The starting design was a nanobody, and it sat against the ribosomal silencing factor RsfS from Candidatus Kinetoplastibacterium, or possibly one domain of that protein. Every structure here was predicted, and every verdict on binding came from computing on those structures rather than from measurement.

The target sequence was: MCIDKLQQNIIEILEDLKSQDIVILDTKSNTILFDKMIITTSSSNRHGRAIATNLYKTKNKLNKSIKIEGVENGDWIIVDLEDIVVHIMQKDYRDLYDLESLWNK

The nanobody, numbered straight along its chain, began as: QVQLVETGGGLVQAGGSLRLSCVASGGTSGILTMGWFRQAPGKERDFVAGIIWPVGYSYYQDSVKGRFTISRDNAKNTVYLQMNSLKPEDTAVYYCKAAVRDPSDPKGHYDVWGRGTLVTVSS

Its CDR2 loop lay across the target's strands, with Ile52, Pro54 and Val55 gathered around target Trp76. Binder Tyr57 rested against target Lys67, Glu69 and Ile78 and hydrogen-bonded to Asp80. Binder Leu32 in CDR1 and Arg101 in CDR3 reached the helical region around target Tyr97, while binder Phe47, Tyr59 and Gln61 met a target loop at Ile32 and Leu33.

The first variant, S104D, was predicted to bind more weakly. Binder Ser104 in CDR3 had made no lasting contact with the target, yet with aspartate there the complex could not be modelled with confidence. The added charge may have disturbed the loop, but the contacts offered no explanation.

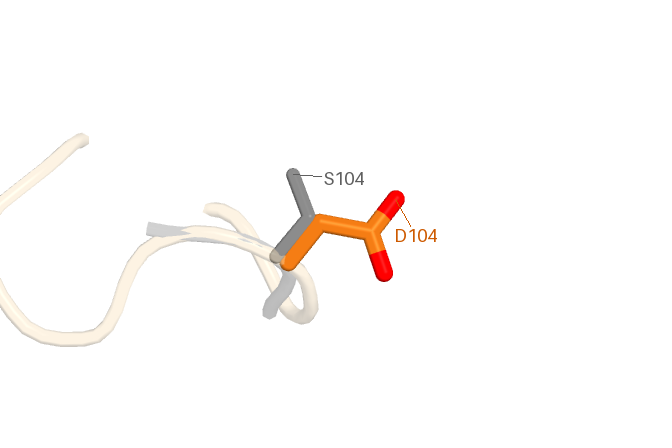
S104D is laid onto the earlier pose, old side chain gray and new one orange, with no target residue close enough to appear in blue. These views use one predicted model apiece and draw its polar contacts as dashes; the text goes by what most predictions agree on, which may be fewer bonds.

T33K+I52V+D111E came out behind in the prediction. In the binder, Thr33 had grazed target Leu102, Ile52 had leaned on target Trp76, and Asp111 had stood clear. The variant had no dependable placement. A lysine near a hydrophobic surface or a shorter side chain at Trp76 could have been responsible, but the mutations were not separated.

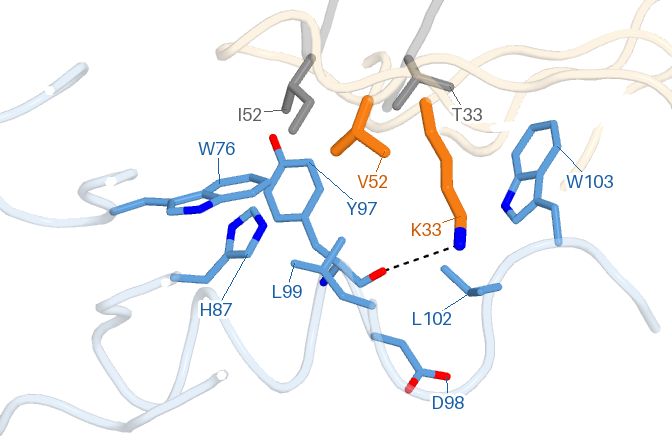
I52V and T33K are shown with target residues including Trp76, Tyr97, Leu102 and Trp103.

S58T was expected to hurt. Binder Ser58 in CDR2 had hydrogen-bonded to target Lys67 through its backbone, and the threonine variant could not be docked reliably. Threonine can offer the same backbone bond, so its branched side chain may have altered the local shape.

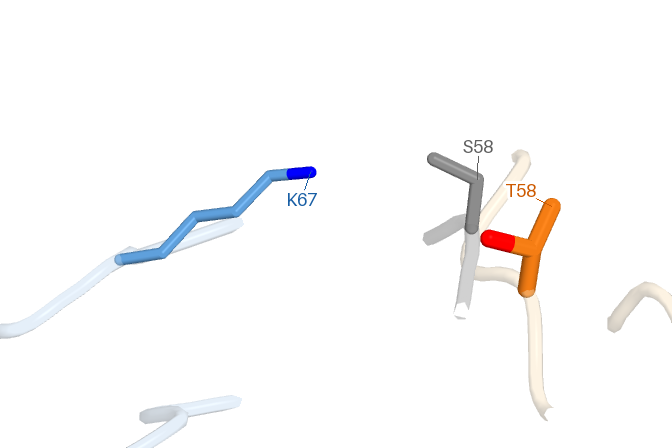
S58T is shown beside target Lys67.

Y57L+H109T was predicted to be damaging, and its binding mode was uncertain. Leucine removed the ring and hydroxyl with which binder Tyr57 had covered the strands and bonded to target Asp80. Binder His109 in CDR3 had only brushed target Ser101 and Leu102. That made the tyrosine the likelier loss, although this pair could not prove it.

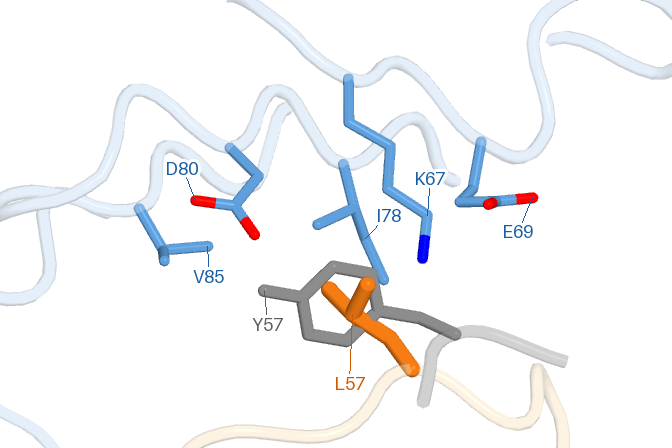
Y57L is shown with target Lys67, Glu69, Ile78, Asp80 and Val85.

I52L+D111P was predicted to be tolerated, ranking about level with the baseline, the best design so far. Binder Leu52 kept the contact with target Trp76 and also reached Trp103, while position 111 still made none. The nanobody shifted: its Phe37 met target Thr31, its Phe47 met Thr31 and Ile32, and its Val55 left Glu69. The gains and losses apparently balanced, and the baseline stayed.

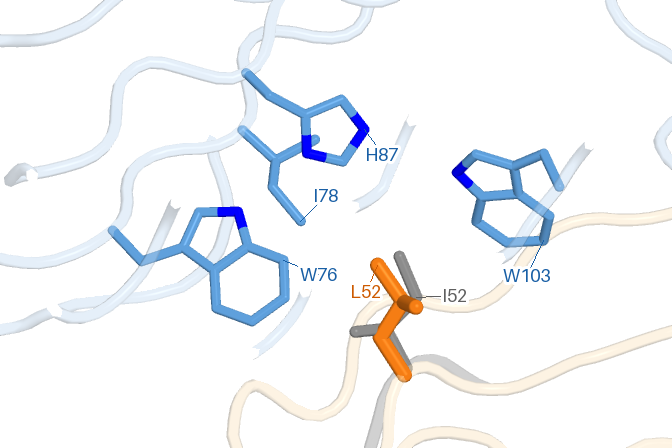
I52L is shown among target Trp76, Ile78, His87 and Trp103.

With V55N+Y59W, the prediction was for weaker binding. Binder Val55 had nestled against target Glu69, Trp76 and Ile78, and binder Tyr59 against target Leu33. No trustworthy arrangement emerged afterwards. Polar asparagine may have suited that largely hydrophobic patch poorly, or tryptophan may have crowded the target loop.

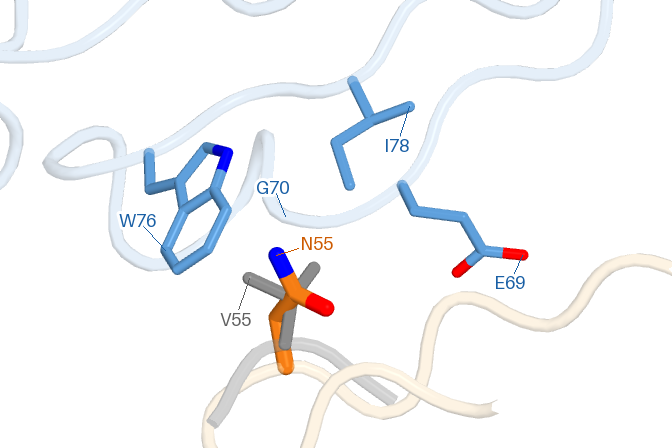
V55N is shown with target Glu69, Gly70, Trp76 and Ile78.

T33V+P106S came out ahead in the prediction and became the baseline. Binder Val33 skimmed target Leu102 just as threonine had, and position 106 in CDR3 stayed out of contact. Elsewhere, binder Tyr59 gained target Ile32 and binder Ala99 gained Leu102, while binder Phe47 lost Leu33. Trading a hydroxyl for a methyl may have suited the nonpolar surroundings, or removing proline may have let CDR3 settle.

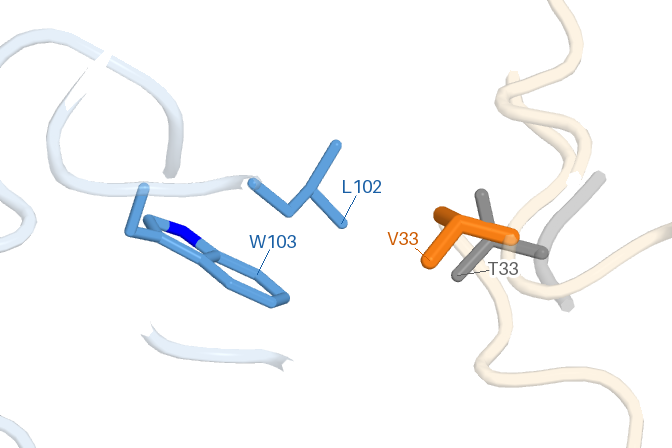
T33V is shown near target Leu102 and Trp103.

P54L+Y57I+A99R left predicted binding about unchanged and was not kept. The nanobody took a different pose. Its residue 54 moved from target Trp76 and Tyr97 to Val71 and Glu72, and its Ile57 retained only target Ile78. Binder Arg99 gave up alanine's contact with target Leu102 and hydrogen-bonded to Ser101 and the backbone of Tyr97 and Asp98. Those bonds perhaps compensated, but this said little about what the original pose could tolerate.

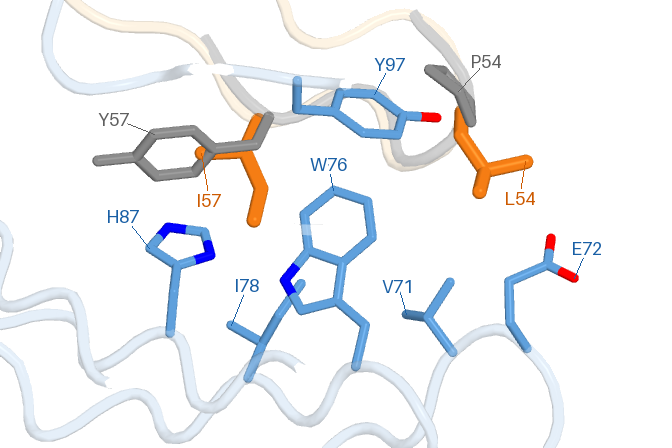
Y57I and P54L are shown with the old binder laid onto the new pose, near target Val71, Glu72, Trp76, Ile78 and Tyr97.

L32V was predicted to bind more tightly, and it was carried forward. Binder Leu32 had touched target Trp76, Tyr97 and Leu99, whereas valine touched only Tyr97. Meanwhile, binder Ile52 gained target Ile78. The smaller CDR1 side chain may have let CDR2 seat better, a reminder that a residue can touch less while the whole interface improves.

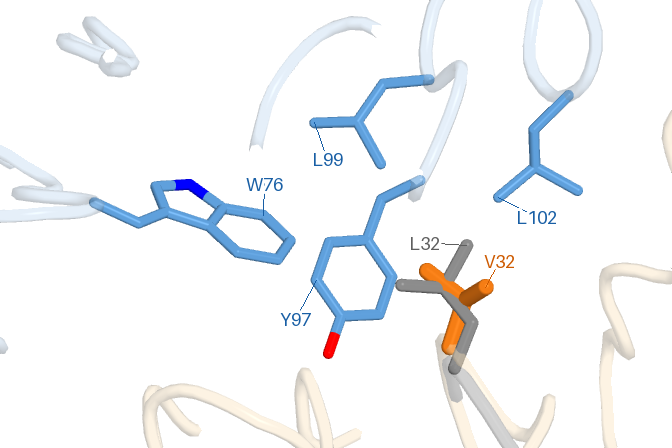
L32V is shown with target Trp76, Tyr97, Leu99 and Leu102.

V100L+R101K was expected to help, and both mutations joined the baseline. Binder position 100 made no regular contact before or after. Binder Arg101 had lain against target Asp98 and hydrogen-bonded to the backbone of Leu96, whereas lysine formed a salt bridge with Asp98. Binder Phe47 also gained target Phe34, and binder His109 bonded to the backbone of target Leu102. The charge pairing was a plausible contributor, though it was not tested alone.

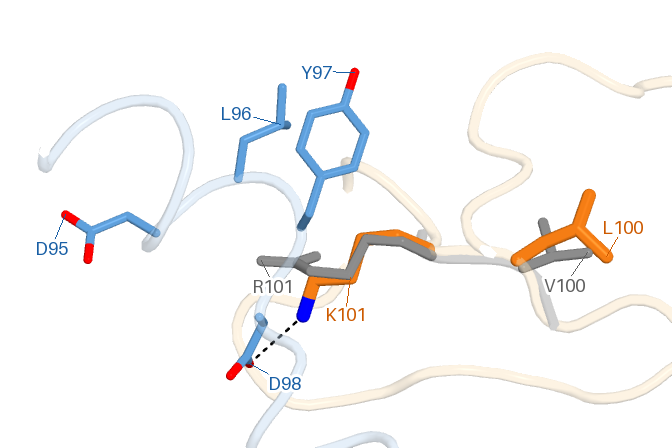
R101K and V100L are shown with target Asp95, Leu96, Tyr97 and Asp98.

Y57L, now by itself, was predicted to be severely damaging. In this baseline, binder Tyr57 spanned target Lys67, Glu69, Ile78, Asp80 and Val85 and still hydrogen-bonded to Asp80. With leucine, no convincing complex was found. Hydrophobic character alone apparently could not replace a broad ring tipped with a hydroxyl in this pose.

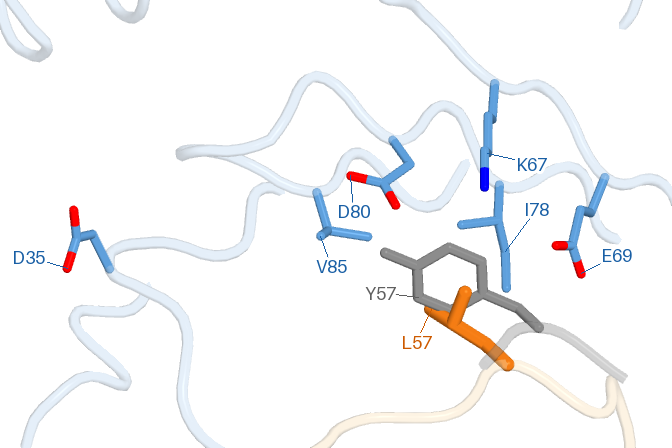
Y57L is shown with target residues including Lys67, Glu69, Ile78, Asp80 and Val85.

P54K+V55G fell far behind in the prediction. Binder Pro54 had sat against target Trp76 and Tyr97, with Val55 beside it covering Glu69, Trp76 and Ile78. The variant's position on the target was unresolved. Together, the mutations added charge, removed nonpolar surface and probably loosened CDR2, any of which could have mattered.

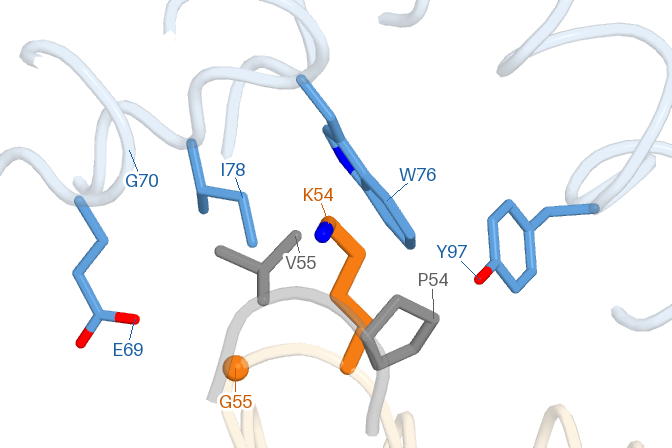
V55G and P54K are shown with target Glu69, Gly70, Trp76, Ile78 and Tyr97.

Y57S was predicted to bind far more weakly, again without a reliable pose. Serine kept a hydroxyl at binder position 57, but was probably too short to reach target Asp80 or cover Ile78 and Val85. Taken with leucine, this suggested that the pose depended on tyrosine's combination of reach, flat surface and hydrogen bonding.

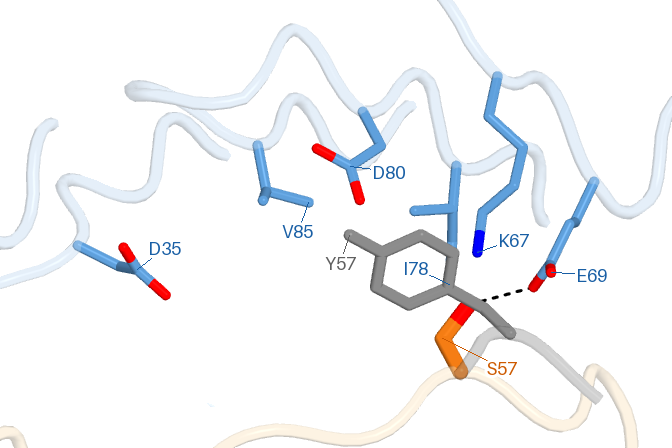
Y57S is shown with target residues including Lys67, Glu69, Ile78, Asp80 and Val85.

I52F+H109Y was expected to hurt. Binder Phe52 kept target Trp76 and Ile78 and added His87. Binder His109 had hydrogen-bonded to the backbone of target Tyr97, Asp98 and Leu102; tyrosine kept only the Tyr97 bond and lost contact with Asp98 and Lys105. At the target loop, binder Phe47 gained Leu33, but binder Val33 and Phe37 lost Ile32, and Phe37 also lost Asn30. The larger rings may have pushed the nanobody out of its close fit.

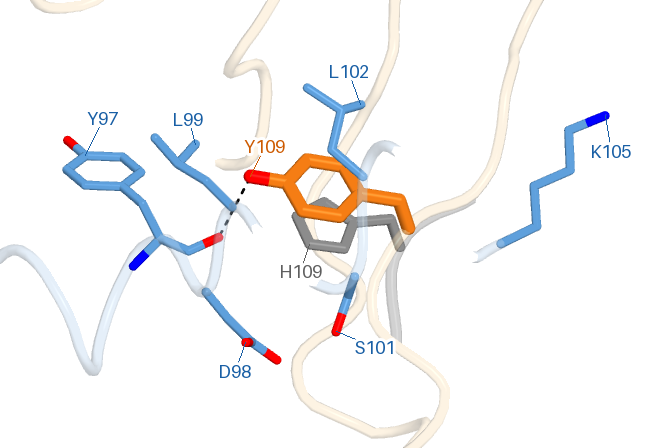
H109Y is shown with target Tyr97, Asp98, Leu99, Ser101, Leu102 and Lys105.

For S58R+Y59R+Y110R, the predicted effect was damaging. Binder Arg58 lacked serine's backbone bond to target Lys67 and only grazed that residue. Binder Arg59 met target Leu33 and formed a salt bridge with Asp35, but gave up tyrosine's contacts with Ile32 and Phe34, including a bond to the Ile32 backbone. Binder position 110 lost its faint contact with target Lys105. Binder His109 gained a bond to target Ser101, while Tyr57 lost target Val85. The new polar contacts apparently did not repay the losses.

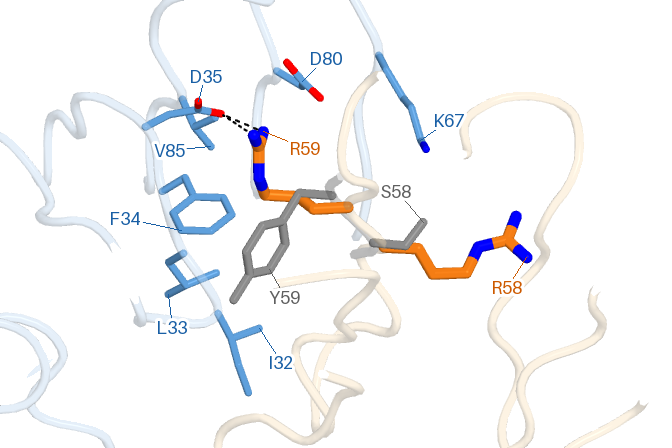
Y59R and S58R are shown with target residues including Ile32, Leu33, Phe34, Asp35 and Lys67.

I31M+D105N+Y110S was predicted to be advantageous and was kept. Binder Met31 in CDR1 just reached target Tyr97, which isoleucine had not. In CDR3, position 105 remained out of contact, Ser110 lacked tyrosine's light touch on target Lys105, and His109 lost its bond to the backbone of target Leu102. These contacts did not account for the improvement.

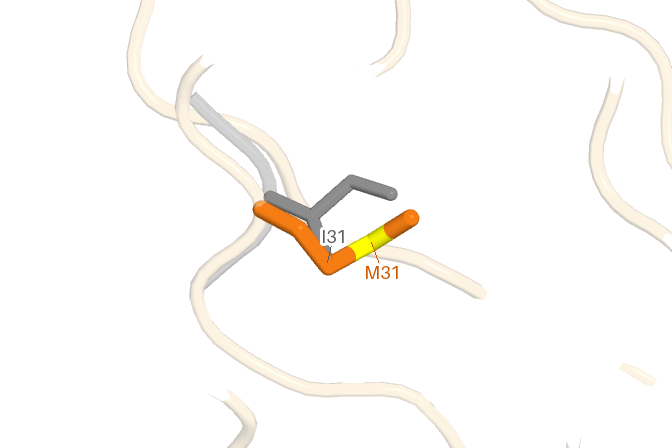
I31M is shown with no target residue close enough to be drawn.

That variant was the best overall. It carried I31M+L32V+T33V+V100L+R101K+D105N+P106S+Y110S, had a confidently modelled interface, and came out far ahead of the starting design in the prediction.

Its sequence was: QVQLVETGGGLVQAGGSLRLSCVASGGTSGMVVMGWFRQAPGKERDFVAGIIWPVGYSYYQDSVKGRFTISRDNAKNTVYLQMNSLKPEDTAVYYCKAALKDPSNSKGHSDVWGRGTLVTVSS

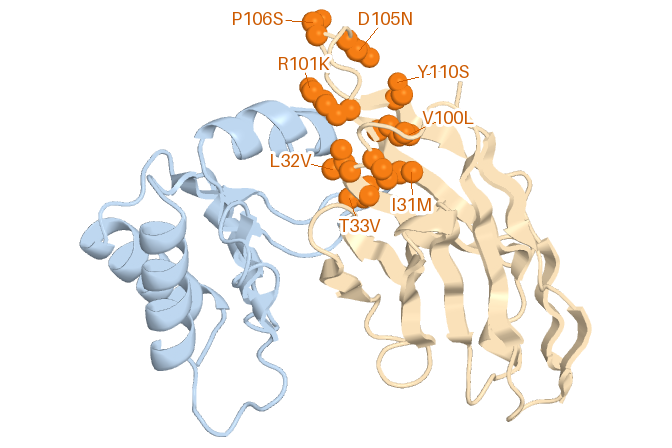
The whole final complex is shown with the target pale blue, the binder pale orange and the side chains that differ from the start as orange spheres.

So what did this target want? The predictions favored keeping the original CDR2. The clearest case was binder Tyr57, lying across the strands and bonding to target Asp80. They also favored compact nonpolar side chains at binder positions 52, 54 and 55 around target Trp76 and Ile78, and serine at 58 beside target Lys67.

Around that core, the favored design had valines at binder positions 32 and 33, with its Phe37, Phe47 and Tyr59 against the hydrophobic target loop from Ile32 to Phe34. On the helical side, binder Lys101 paired with target Asp98, while binder His109 hydrogen-bonded to the backbone of target Tyr97 and lay against Ser101 and Leu102.

The predictions argued directly against leucine or serine at binder position 57, threonine at 58 and aspartate at 104. Less certainly, because those mutations came in groups, they discouraged larger rings at 52, 59 and 109, arginines at 58 and 59, and trading the nonpolar side chains at 54 and 55 for polar residues or glycine.